# A minibinder against a viral tail completion protein

The target is the tail completion protein of Prokaryotic dsDNA virus sp.

Target sequence: MDEVTFIIRLLNDNWSNVATNNKAGEAQHRVVPTFIDIRSLEPGKGRRYDADQNAVIVVFEEGSSLTHPTIDKSVRNEEYNFTLHLRVLHQKDWADLTYSRTRLQSLYQIARFIIERNALRPKVYSNGNPAIDYSDDSSNTGTIEDSAELIEITGRSEANDRNKRLLGYKMSVKLNRFGRNV

Starting binder sequence: MNEDEKIVIREAERAKELLKGGDEEQAKIIIYKVIFEIESGEYPGLDDSDLEKLMKFYEKEIKS

Folding the sequences together gives this model.
Amino acid sequence: MDEVTFIIRLLNDNWSNVATNNKAGEAQHRVVPTFIDIRSLEPGKGRRYDADQNAVIVVFEEGSSLTHPTIDKSVRNEEYNFTLHLRVLHQKDWADLTYSRTRLQSLYQIARFIIERNALRPKVYSNGNPAIDYSDDSSNTGTIEDSAELIEITGRSEANDRNKRLLGYKMSVKLNRFGRNV
Amino acid sequence: MNEDEKIVIREAERAKELLKGGDEEQAKIIIYKVIFEIESGEYPGLDDSDLEKLMKFYEKEIKS
């Protein structure tokens, strides 16, 4: 599947399970984002994604590279770099950011937890089952729809828009896929 | 010209080059990214008039 879609599926399919069982602050289930591929946003339509959403994660690919670790080029290493914009709507004056910062922190910690717990051989399942299972029974079963070799967080920065009453983080994410040339 | 303005102009010129080369989809994606990043507050050296100029550029030069 497309790499942006893979990132969104990985986060979305695991979100509720991690948010329910993760101890990232008090904000279990209080932040459920809409995941947006940047390619689906049309400029000039105002703030319909931000204004209509309490929290969003917008994903876009910054670039990719391809290398061949063997001389015969029989193996390829595809490295993809992404930016995830994590945003929450701040409806109070900027002098009181405590609630919105807690919500933004929870959004970030859940996304971080999903990525870190799936760092090696991240998978998405055909039925949308979570890859992270806190159950003791073996109910985390299903057909793997797609996978990659590695996912990791490479950075974070603050990205607030005070004029639009939004608080945000910008996460840098790397995804590696190995394959074989024919 | 401040550093934020330089970055945005460079990306707009990159989008124009892609459009001339026939890659309309990538040209649109670059502009979508830059507009979203400005709206996200990533470029504090820019103001609303800079965003309006970029929107007019998109509508005139990039959007069909």
């Amino acid at each position: 599947m497309d790499e942006v879609t893979f990132i969104i599926r990985l986060l979305n399919d695991n979100w509720s399970n991690v948010a329910t069982n993760n101890k990232a602050g008090e904000a279990q289930h209080r932040v459920v984002p809409t995941f947006i591929d940047i390619r689906s946003l049309e400029p000039g339509k105002g703030r319909r994604y931000d204004a209509d959403q309490n929290a969003v994660i917008v994903v876009f690919e910054e670039g990719s590279s391809l290398t061949h670790p063997t001389i015969d080029k029989s193996v390829r290493n595809e490295e993809y770099n992404f930016t995830l914009h994590l945003r929450v709507l701040h409806q109070k004056d900027w002098a009181d950011l405590t609630y919105s910062r807690t919500r933004l922190q929870s959004l970030y910690q859940i996304a971080r937890f999903i990525i870190e717990r799936n760092a090696l051989r991240p998978k998405v399942y055909s039925n949308g089952n979570p890859a992270i299972d806190y159950s003791d029974d073996s109910s985390n079963t299903g057909t793997i729809e797609d996978s990659a070799e590695l996912i990791e967080i490479t950075g974070r920065s603050e990205a607030n828009d005070r004029n639009k009453r939004l608080l945000g983080y910008k996460m840098s994410v790397k995804l590696n896929r190995f394959g074989r040339n024919v | 010209m401040n550093e934020d303005e330089k970055i945005v102009i460079r990306e707009a010129e990159r989008a124009k080059e892609l459009l001339k080369g026939g890659d309309e989809e990538q040209a649109k994606i670059i502009i979508y990214k830059v507009i979203f990043e400005i709206e996200s507050g990533e470029y504090p050296g820019l103001d609303d008039s800079d965003l309006e100029k970029l929107m007019k550029f998109y509508e005139k030069e990039i959007k069909s």

Every structure and outcome described here comes from computational prediction, not from measurement.

## Helix 2 of the binder

The first candidate carries p.Glu39Ala, and its bond with the target is predicted to be weaker than that of the template, meaning the best design so far, here the starting sequence. The change cuts an acidic side chain in helix 2 back to a methyl group. Neither version can be placed reliably on the target, so no contact explains the difference. Glu39 stays.

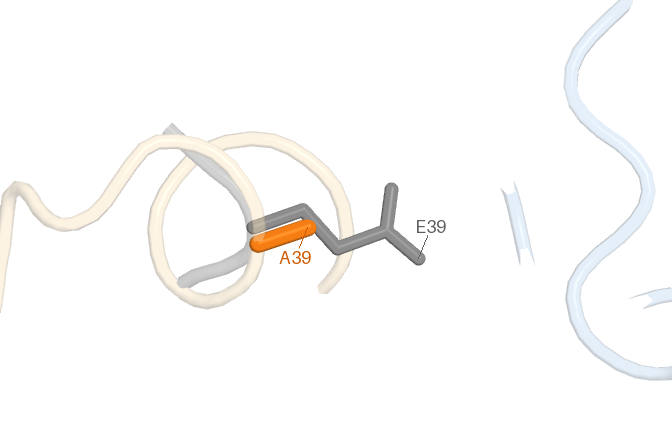
The site of p.Glu39Ala, with the old binder laid onto the new pose, the old side chain gray and the new one orange; target residues, blue in other close-ups, are too distant to be drawn. These views use one predicted model apiece and draw its polar contacts as dashes; the text goes by what most predictions agree on, which may be fewer bonds.

The pair p.Tyr32Asp + p.Lys33Tyr yields a binder expected to grip the target less firmly than the template. Helix 2 gains an acid, loses a base and has its aromatic ring moved along by one position. The binding mode remains uncertain, leaving the cause open, and neither change is kept.

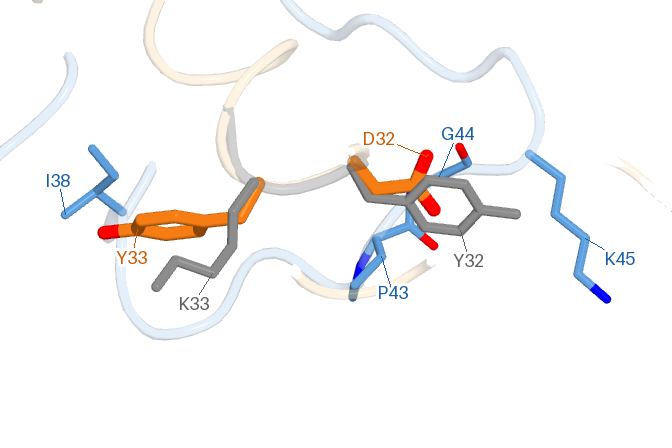
The changes p.Tyr32Asp + p.Lys33Tyr, with the old binder laid onto the new pose, beside target Ile38, Pro43, Gly44 and Lys45.

With p.Tyr32Gln, the complex is predicted to form about as readily as with the template. A flexible, neutral amide replaces the ring, and the binder still finds no well-defined place on the target. The starting sequence remains the template.

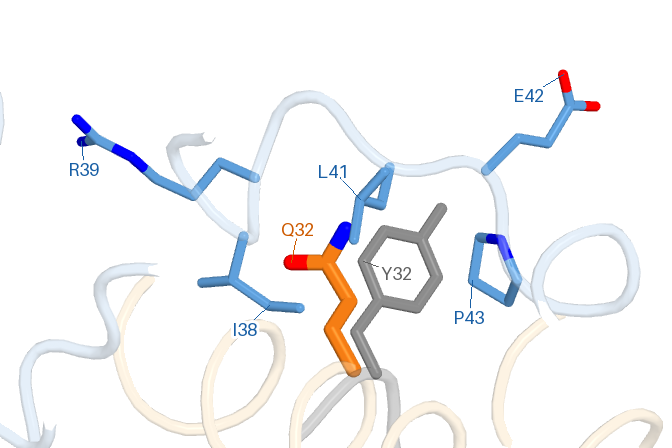
The change p.Tyr32Gln near target Ile38, Arg39, Leu41, Glu42 and Pro43.

The p.Ile29Thr candidate is predicted to bind more avidly than the template. The binder now takes up a defined position, in which Thr29 of helix 2 only grazes target Ile38, Arg39 and Glu61. Such light contact does not explain the gain, although a smaller, more polar side chain may be easier to accommodate beside charged groups. This candidate becomes the template.

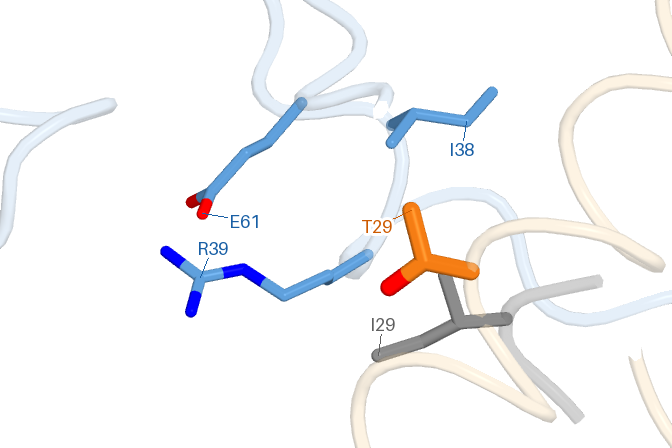
The change p.Ile29Thr with target Ile38, Arg39 and Glu61.

## Charges facing target Glu62 and Lys170

Bearing p.Arg14Asp + p.Glu42Ile, the binder is computed to bind far less strongly than the template. In the template, Arg14 of helix 1 forms a salt bridge with target Glu62. The binder's loop residue Glu42 pairs with target Lys170, rests against target Ala159 and hydrogen-bonds through its backbone to target Asn160. Reversing one charge and removing the other leaves no dependable binding mode. Either change could be responsible, and both are dropped.

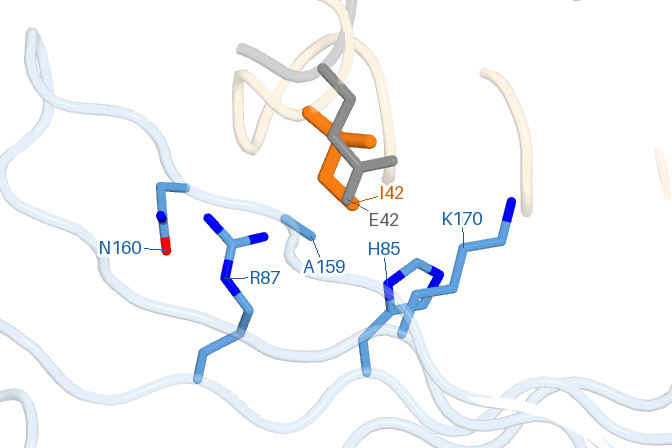
The change p.Glu42Ile among target His85, Arg87, Ala159, Asn160 and Lys170.

One would expect the p.Lys33Phe candidate to bind much more weakly than the template. Binder Lys33, in helix 2, lies against target Phe60 and forms a salt bridge with target Glu62. Phenylalanine cannot supply that charge, and the model no longer settles on a position for the binder. In this sequence, the ring apparently does not make up for the lysine, so the template stands.

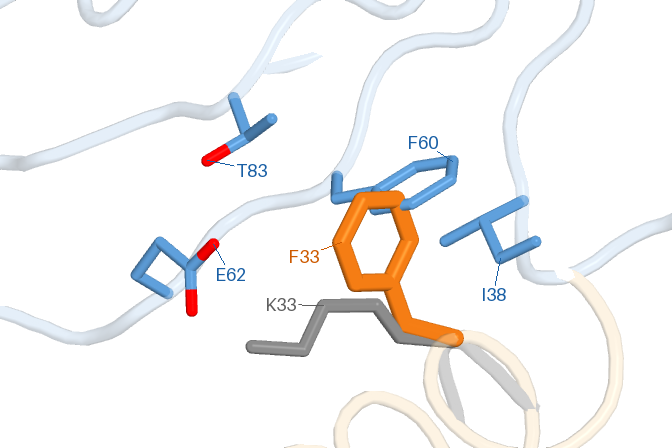
The p.Lys33Phe candidate laid onto the earlier design's pose, with target Ile38, Phe60, Glu62 and Thr83.

## The surface from target Arg39 to Arg87

In the p.Gln26Lys + p.Tyr32Lys + p.Ser40Val candidate, the modelled bond with the target is stronger than in the template. All three positions lie in helix 2. Gln26 hydrogen-bonds to the backbone of target Glu61 and Glu62, whereas Lys26 here reaches only that of Glu61. Lys32 preserves the tyrosine's packing against target Ile38, Arg39 and Pro43 and adds a hydrogen bond to the Arg39 backbone, as suits a long hydrocarbon stem with an amine tip.

Ser40 hydrogen-bonds to target Arg87, while Val40 leans on that arginine and bonds to it through the binder backbone. Elsewhere, binder Phe36 and Glu39 gain contacts with the target loop spanning Gly44 to Gly46, and binder Phe36, Pro44 and Met55 part from target Tyr49, Arg162 and Pro43, respectively. No single change can take the credit, and all three enter the template.

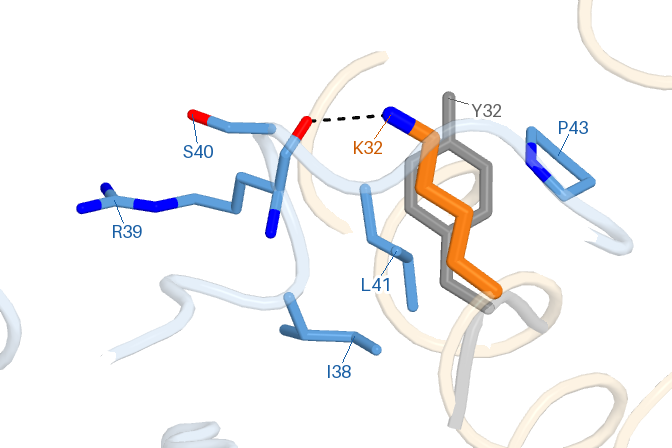
The change p.Tyr32Lys beside target Ile38, Arg39, Ser40, Leu41 and Pro43.

The double reversion p.Thr29Ile + p.Val40Ser yields a binder with a looser predicted grip than the template. Either residue at position 29 touches target Arg39. Ser40 still meets target Arg87, but without the backbone hydrogen bond, and binder Phe36 loses touch with target Ile38. These losses may account for the decline, though the two changes cannot be separated. Thr29 and Val40 stay.

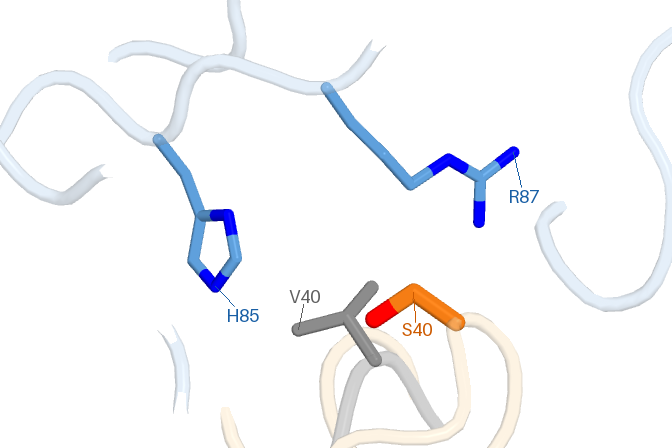
The change p.Val40Ser with target His85 and Arg87.

Upon p.Phe36Tyr, the complex is expected to form about as readily as with the template. Phe36 projects from helix 2 into a largely nonpolar site made of target Ile38, Leu41, Gly46, Val58 and His85. Tyrosine keeps these neighbours and also reaches target Phe60 and Arg87, but the backbone bond from binder Val40 to that arginine disappears. Gain and loss plausibly cancel, and the template is unchanged.

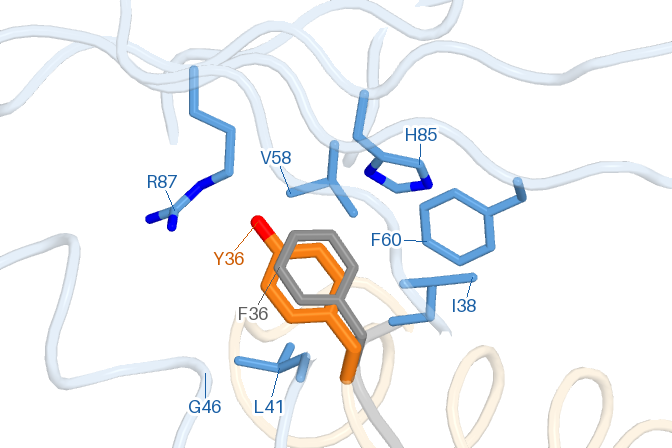
The change p.Phe36Tyr among target Ile38, Leu41, Gly46, Val58, Phe60, His85 and Arg87.

The p.Phe36Leu candidate is predicted to bind less avidly than the template. Of the ring's partners, leucine retains only target Gly46 and Val58. Binder Lys32 gains a hydrogen bond to the backbone of target Leu41, while binder Val40 loses its bond to target Arg87. The site seems to call for the breadth of a ring as well as hydrophobicity, and leucine is not adopted.

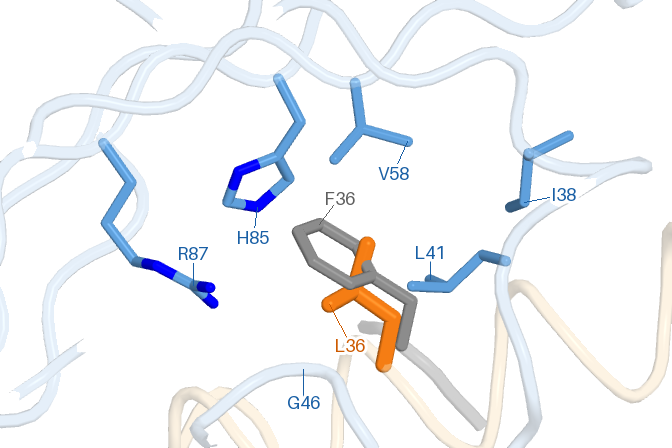
The change p.Phe36Leu among target Ile38, Leu41, Gly46, Val58, His85 and Arg87.

## The end of helix 2 and the adjoining loop

Carrying p.Glu39Ile + p.Glu42Ser, the binder is modelled as binding far less strongly than the template. Binder Glu39 lies along target Gly44, Gly46 and Arg47, hydrogen-bonding to the Gly46 backbone and, through its own backbone, to Arg47. Binder Glu42 rests on target Ala159. With both replaced, no reliable arrangement emerges. An isoleucine side chain cannot hydrogen-bond to the target loop, which may matter, but the serine could contribute too. Both are discarded.

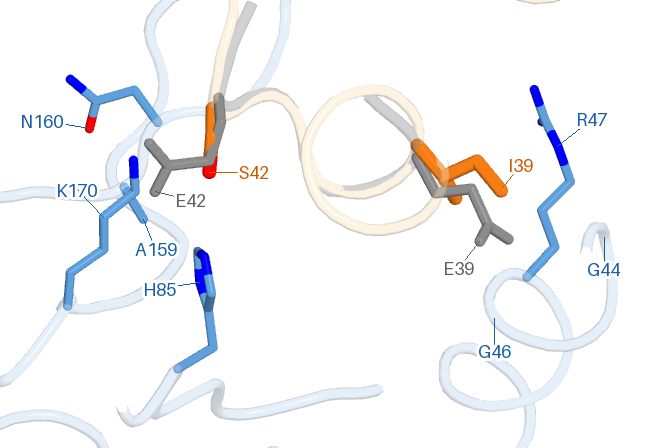
The changes p.Glu39Ile + p.Glu42Ser with target Gly44, Gly46, Arg47, His85, Ala159, Asn160 and Lys170.

One would expect the p.Lys33Leu + p.Phe36Tyr + p.Glu42Arg candidate to bind more weakly than the template. Leu33 touches target Phe60 and His85 but forfeits the salt bridge to target Glu62, and Tyr36 lacks the phenylalanine's contacts with target Ile38 and His85. Arg42 merely brushes target Arg87, Ala159, Asn160 and Lys170, a basic neighbourhood that probably disfavors another positive charge. Binder Glu39 does gain a bond to the backbone of target Arg47, but the candidate is set aside.

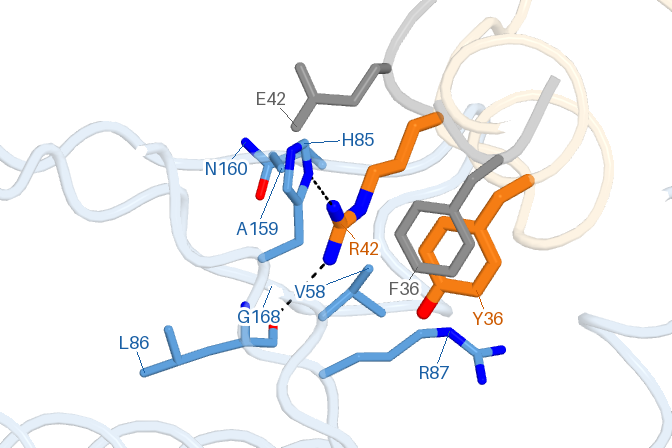
The changes p.Phe36Tyr + p.Glu42Arg near target Val58, His85, Arg87, Ala159 and Asn160.

In the p.Glu37Thr + p.Gly41Tyr candidate, the predicted bond with the target is far weaker than in the template. Glu37 of helix 2 packs against and hydrogen-bonds to target His85, while Gly41 in the binder's loop scarcely meets target Asn160. The altered binder cannot be placed with confidence. Threonine may be too short to stand in for glutamate, or the loop may not tolerate a bulky ring. Neither is kept.

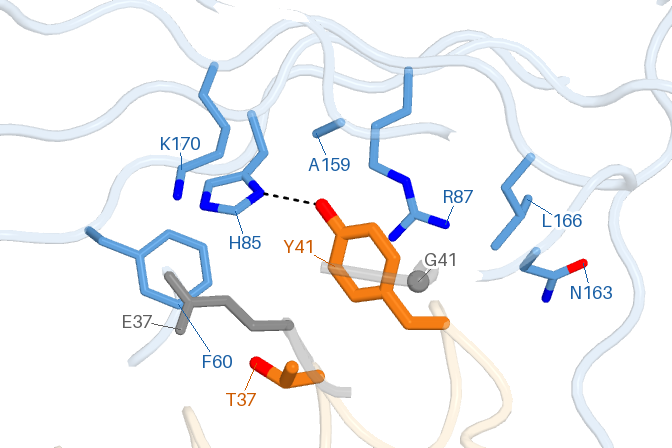
The changes p.Glu37Thr + p.Gly41Tyr near target Phe60, His85, Arg87, Ala159 and Lys170.

Combining p.Lys33Leu + p.Glu37Ser + p.Val40Asp yields a binder computed to hold the target less firmly than the template. Asp40 forms salt bridges with target Arg47 and Arg87, and binder Glu42 also pairs with the latter. However, Leu33 trades the bridge to target Glu62 for wider packing, Ser37 makes no lasting contact, and binder Phe36 withdraws from target Ile38, Gly46 and His85. The new ion pairs apparently fail to repay these losses, and the template stands.

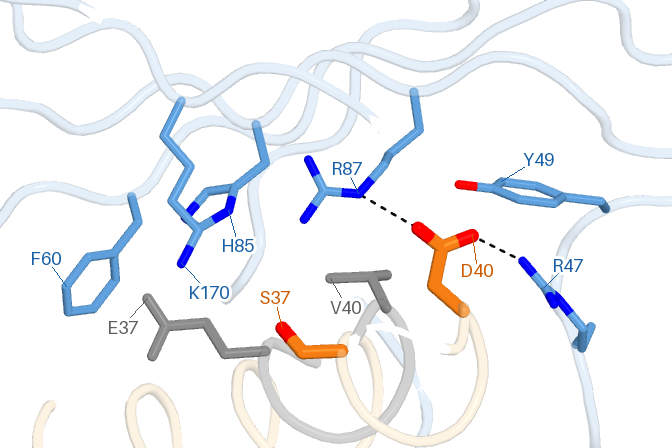
The changes p.Glu37Ser + p.Val40Asp with target Arg47, Tyr49, Phe60, His85, Arg87 and Lys170.

Upon p.Glu42Lys, the complex is predicted to form less readily than with the template. The loop residue gives up its packing against target Ala159 and brings a positive charge close to target Lys170, while binder Val40 loses its backbone bond to target Arg87. Repulsion is a reasonable inference, in keeping with the earlier candidate bearing arginine here. The change is dropped.

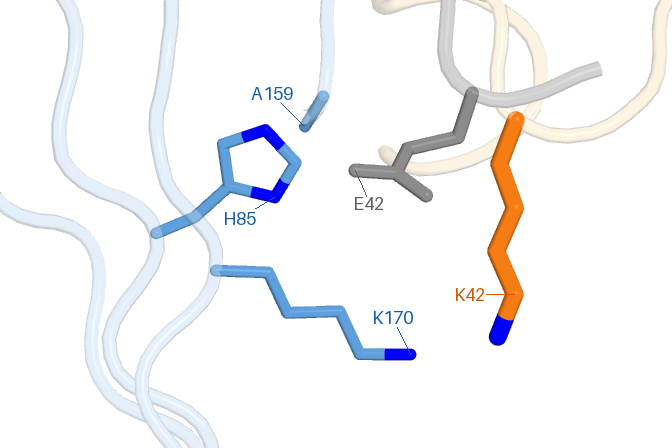
The change p.Glu42Lys beside target His85, Ala159 and Lys170.

## The strands around target His85

The p.Lys33Phe + p.Phe36Tyr candidate is expected to bind more avidly than the template. Phe33 gives up the salt bridge to target Glu62 but spreads over target Ile38, Val58, Phe60, Thr83 and His85. Tyr36 sits against target Leu41, Gly46, Val58 and His85 and hydrogen-bonds to target Arg87. Binder Ile30 now meets target Phe60, and binder Lys32 and Glu42 gain hydrogen bonds to the target's Leu41 backbone and His85, respectively. Binder Glu39 and Asp48 lose contacts with target Arg47, and binder Val40 loses its backbone bond.

Both changes enter the template. Alone, Tyr36 is neutral, and Phe33 is strongly unfavorable in an earlier template. The rings, a helical turn apart, may cooperate, although the intervening changes at binder positions 26, 32 and 40 could also be what lets Phe33 fit.

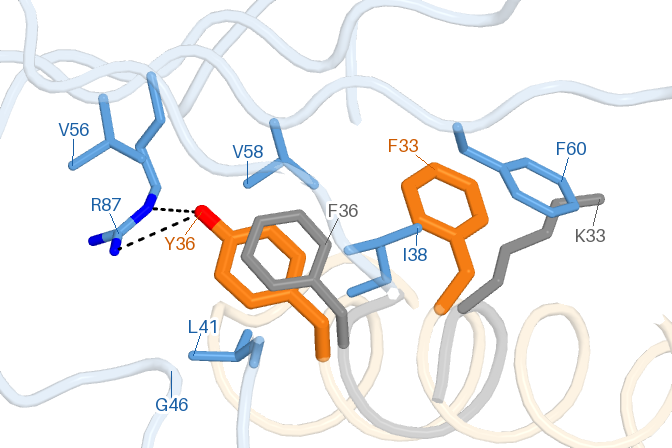
The changes p.Lys33Phe + p.Phe36Tyr among target Ile38, Leu41, Gly46, Val56, Val58, Phe60 and Arg87.

Bearing p.Glu42Thr, the binder is predicted to bind more strongly than the new template. Threonine preserves the glutamate's hydrogen bond to target His85, but sheds its packing against target His85 and Ala159 and its backbone bond to target Asn160. The contacts do not explain the gain; perhaps a short, neutral side chain holds the histidine at less cost in flexibility. Thr42 is carried forward.

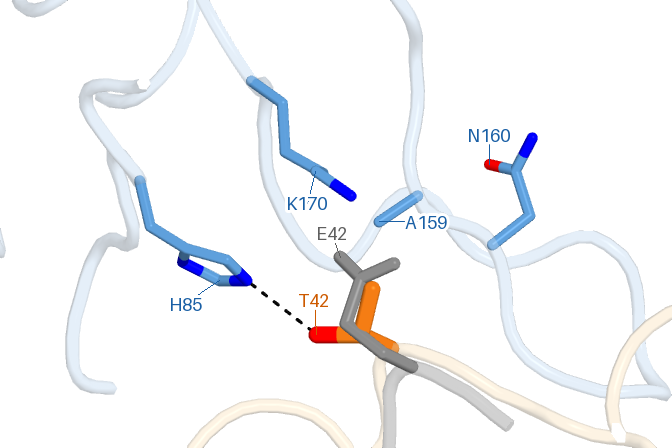
The change p.Glu42Thr with target His85, Ala159, Asn160 and Lys170.

One would expect the p.Glu37Asp + p.Met55Ile candidate to bind far more weakly than the template. Asp37 keeps the salt bridge that Glu37 now makes with target Lys170 and adds a hydrogen bond to target His85. In helix 3, Met55 rests on target Gly44, which Ile55 hardly reaches. Binder Tyr36 and Glu39 gain contacts, but binder Lys26 loses its bonds to the backbone of target Glu61 and Glu62, and binder Thr42 its bond to target His85. The binder may have shifted, though the contacts account poorly for so large a decline. Neither change is kept.

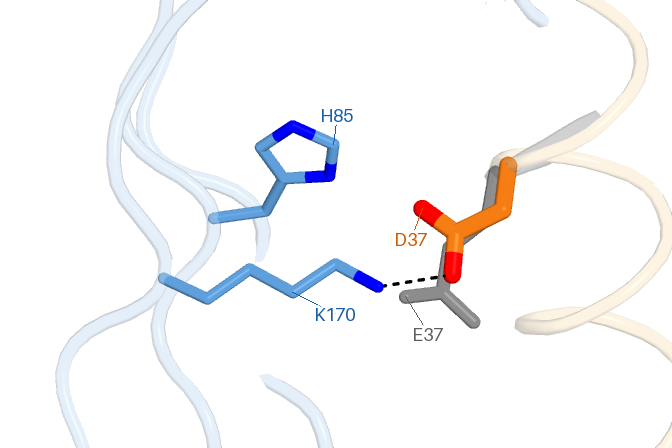
The change p.Glu37Asp with target His85 and Lys170.

## The interface as a whole

The best design carries p.Gln26Lys + p.Ile29Thr + p.Tyr32Lys + p.Lys33Phe + p.Phe36Tyr + p.Ser40Val + p.Glu42Thr. It is predicted to bind far better than the starting design, and its interface is modelled with confidence.

Final binder sequence: MNEDEKIVIREAERAKELLKGGDEEKAKTIIKFVIYEIEVGTYPGLDDSDLEKLMKFYEKEIKS

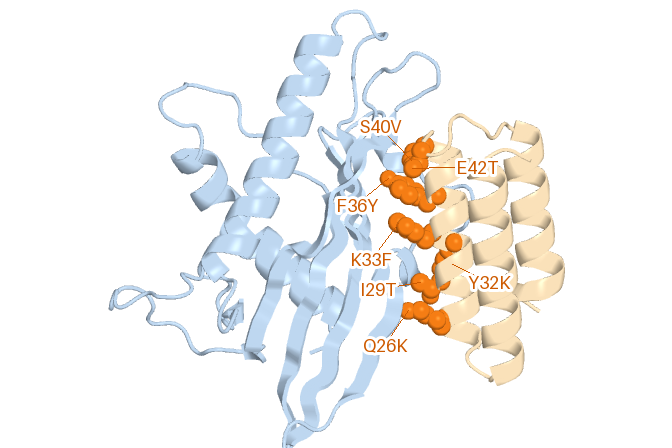
The whole final complex, with the target pale blue, the binder pale orange and the side chains that differ from the start as orange spheres.

The predictions favor a binder helix that presents Phe33 and Tyr36 together to the patch formed by target Ile38, Leu41, Val58, Phe60 and His85, with the tyrosine hydrogen-bonding to target Arg87. Around these rings, the favored binder has a small polar threonine at 29, valine at 40 against target Arg87, and threonine at 42 within bonding distance of target His85.

Long charged side chains secure the margins. Binder Arg14 and Lys26 engage the target strand at Glu61 and Glu62, and binder Lys32 bonds to the backbone of target Arg39 and Leu41. Binder Glu37 pairs with target Lys170, while binder Glu39 holds the target loop at Gly44 and Gly46, with binder Met55 alongside.

The predictions disfavor leucine at binder position 36, a positive charge at 42 and the loss of Glu39. Replacing binder Arg14, Glu37, Gly41 or Met55 also looks risky, although that evidence comes only from combined changes. Giving up the Lys33 salt bridge is favored only with aromatic rings at both 33 and 36, and only in the later sequence with tyrosine at 36, so these positions are best chosen together.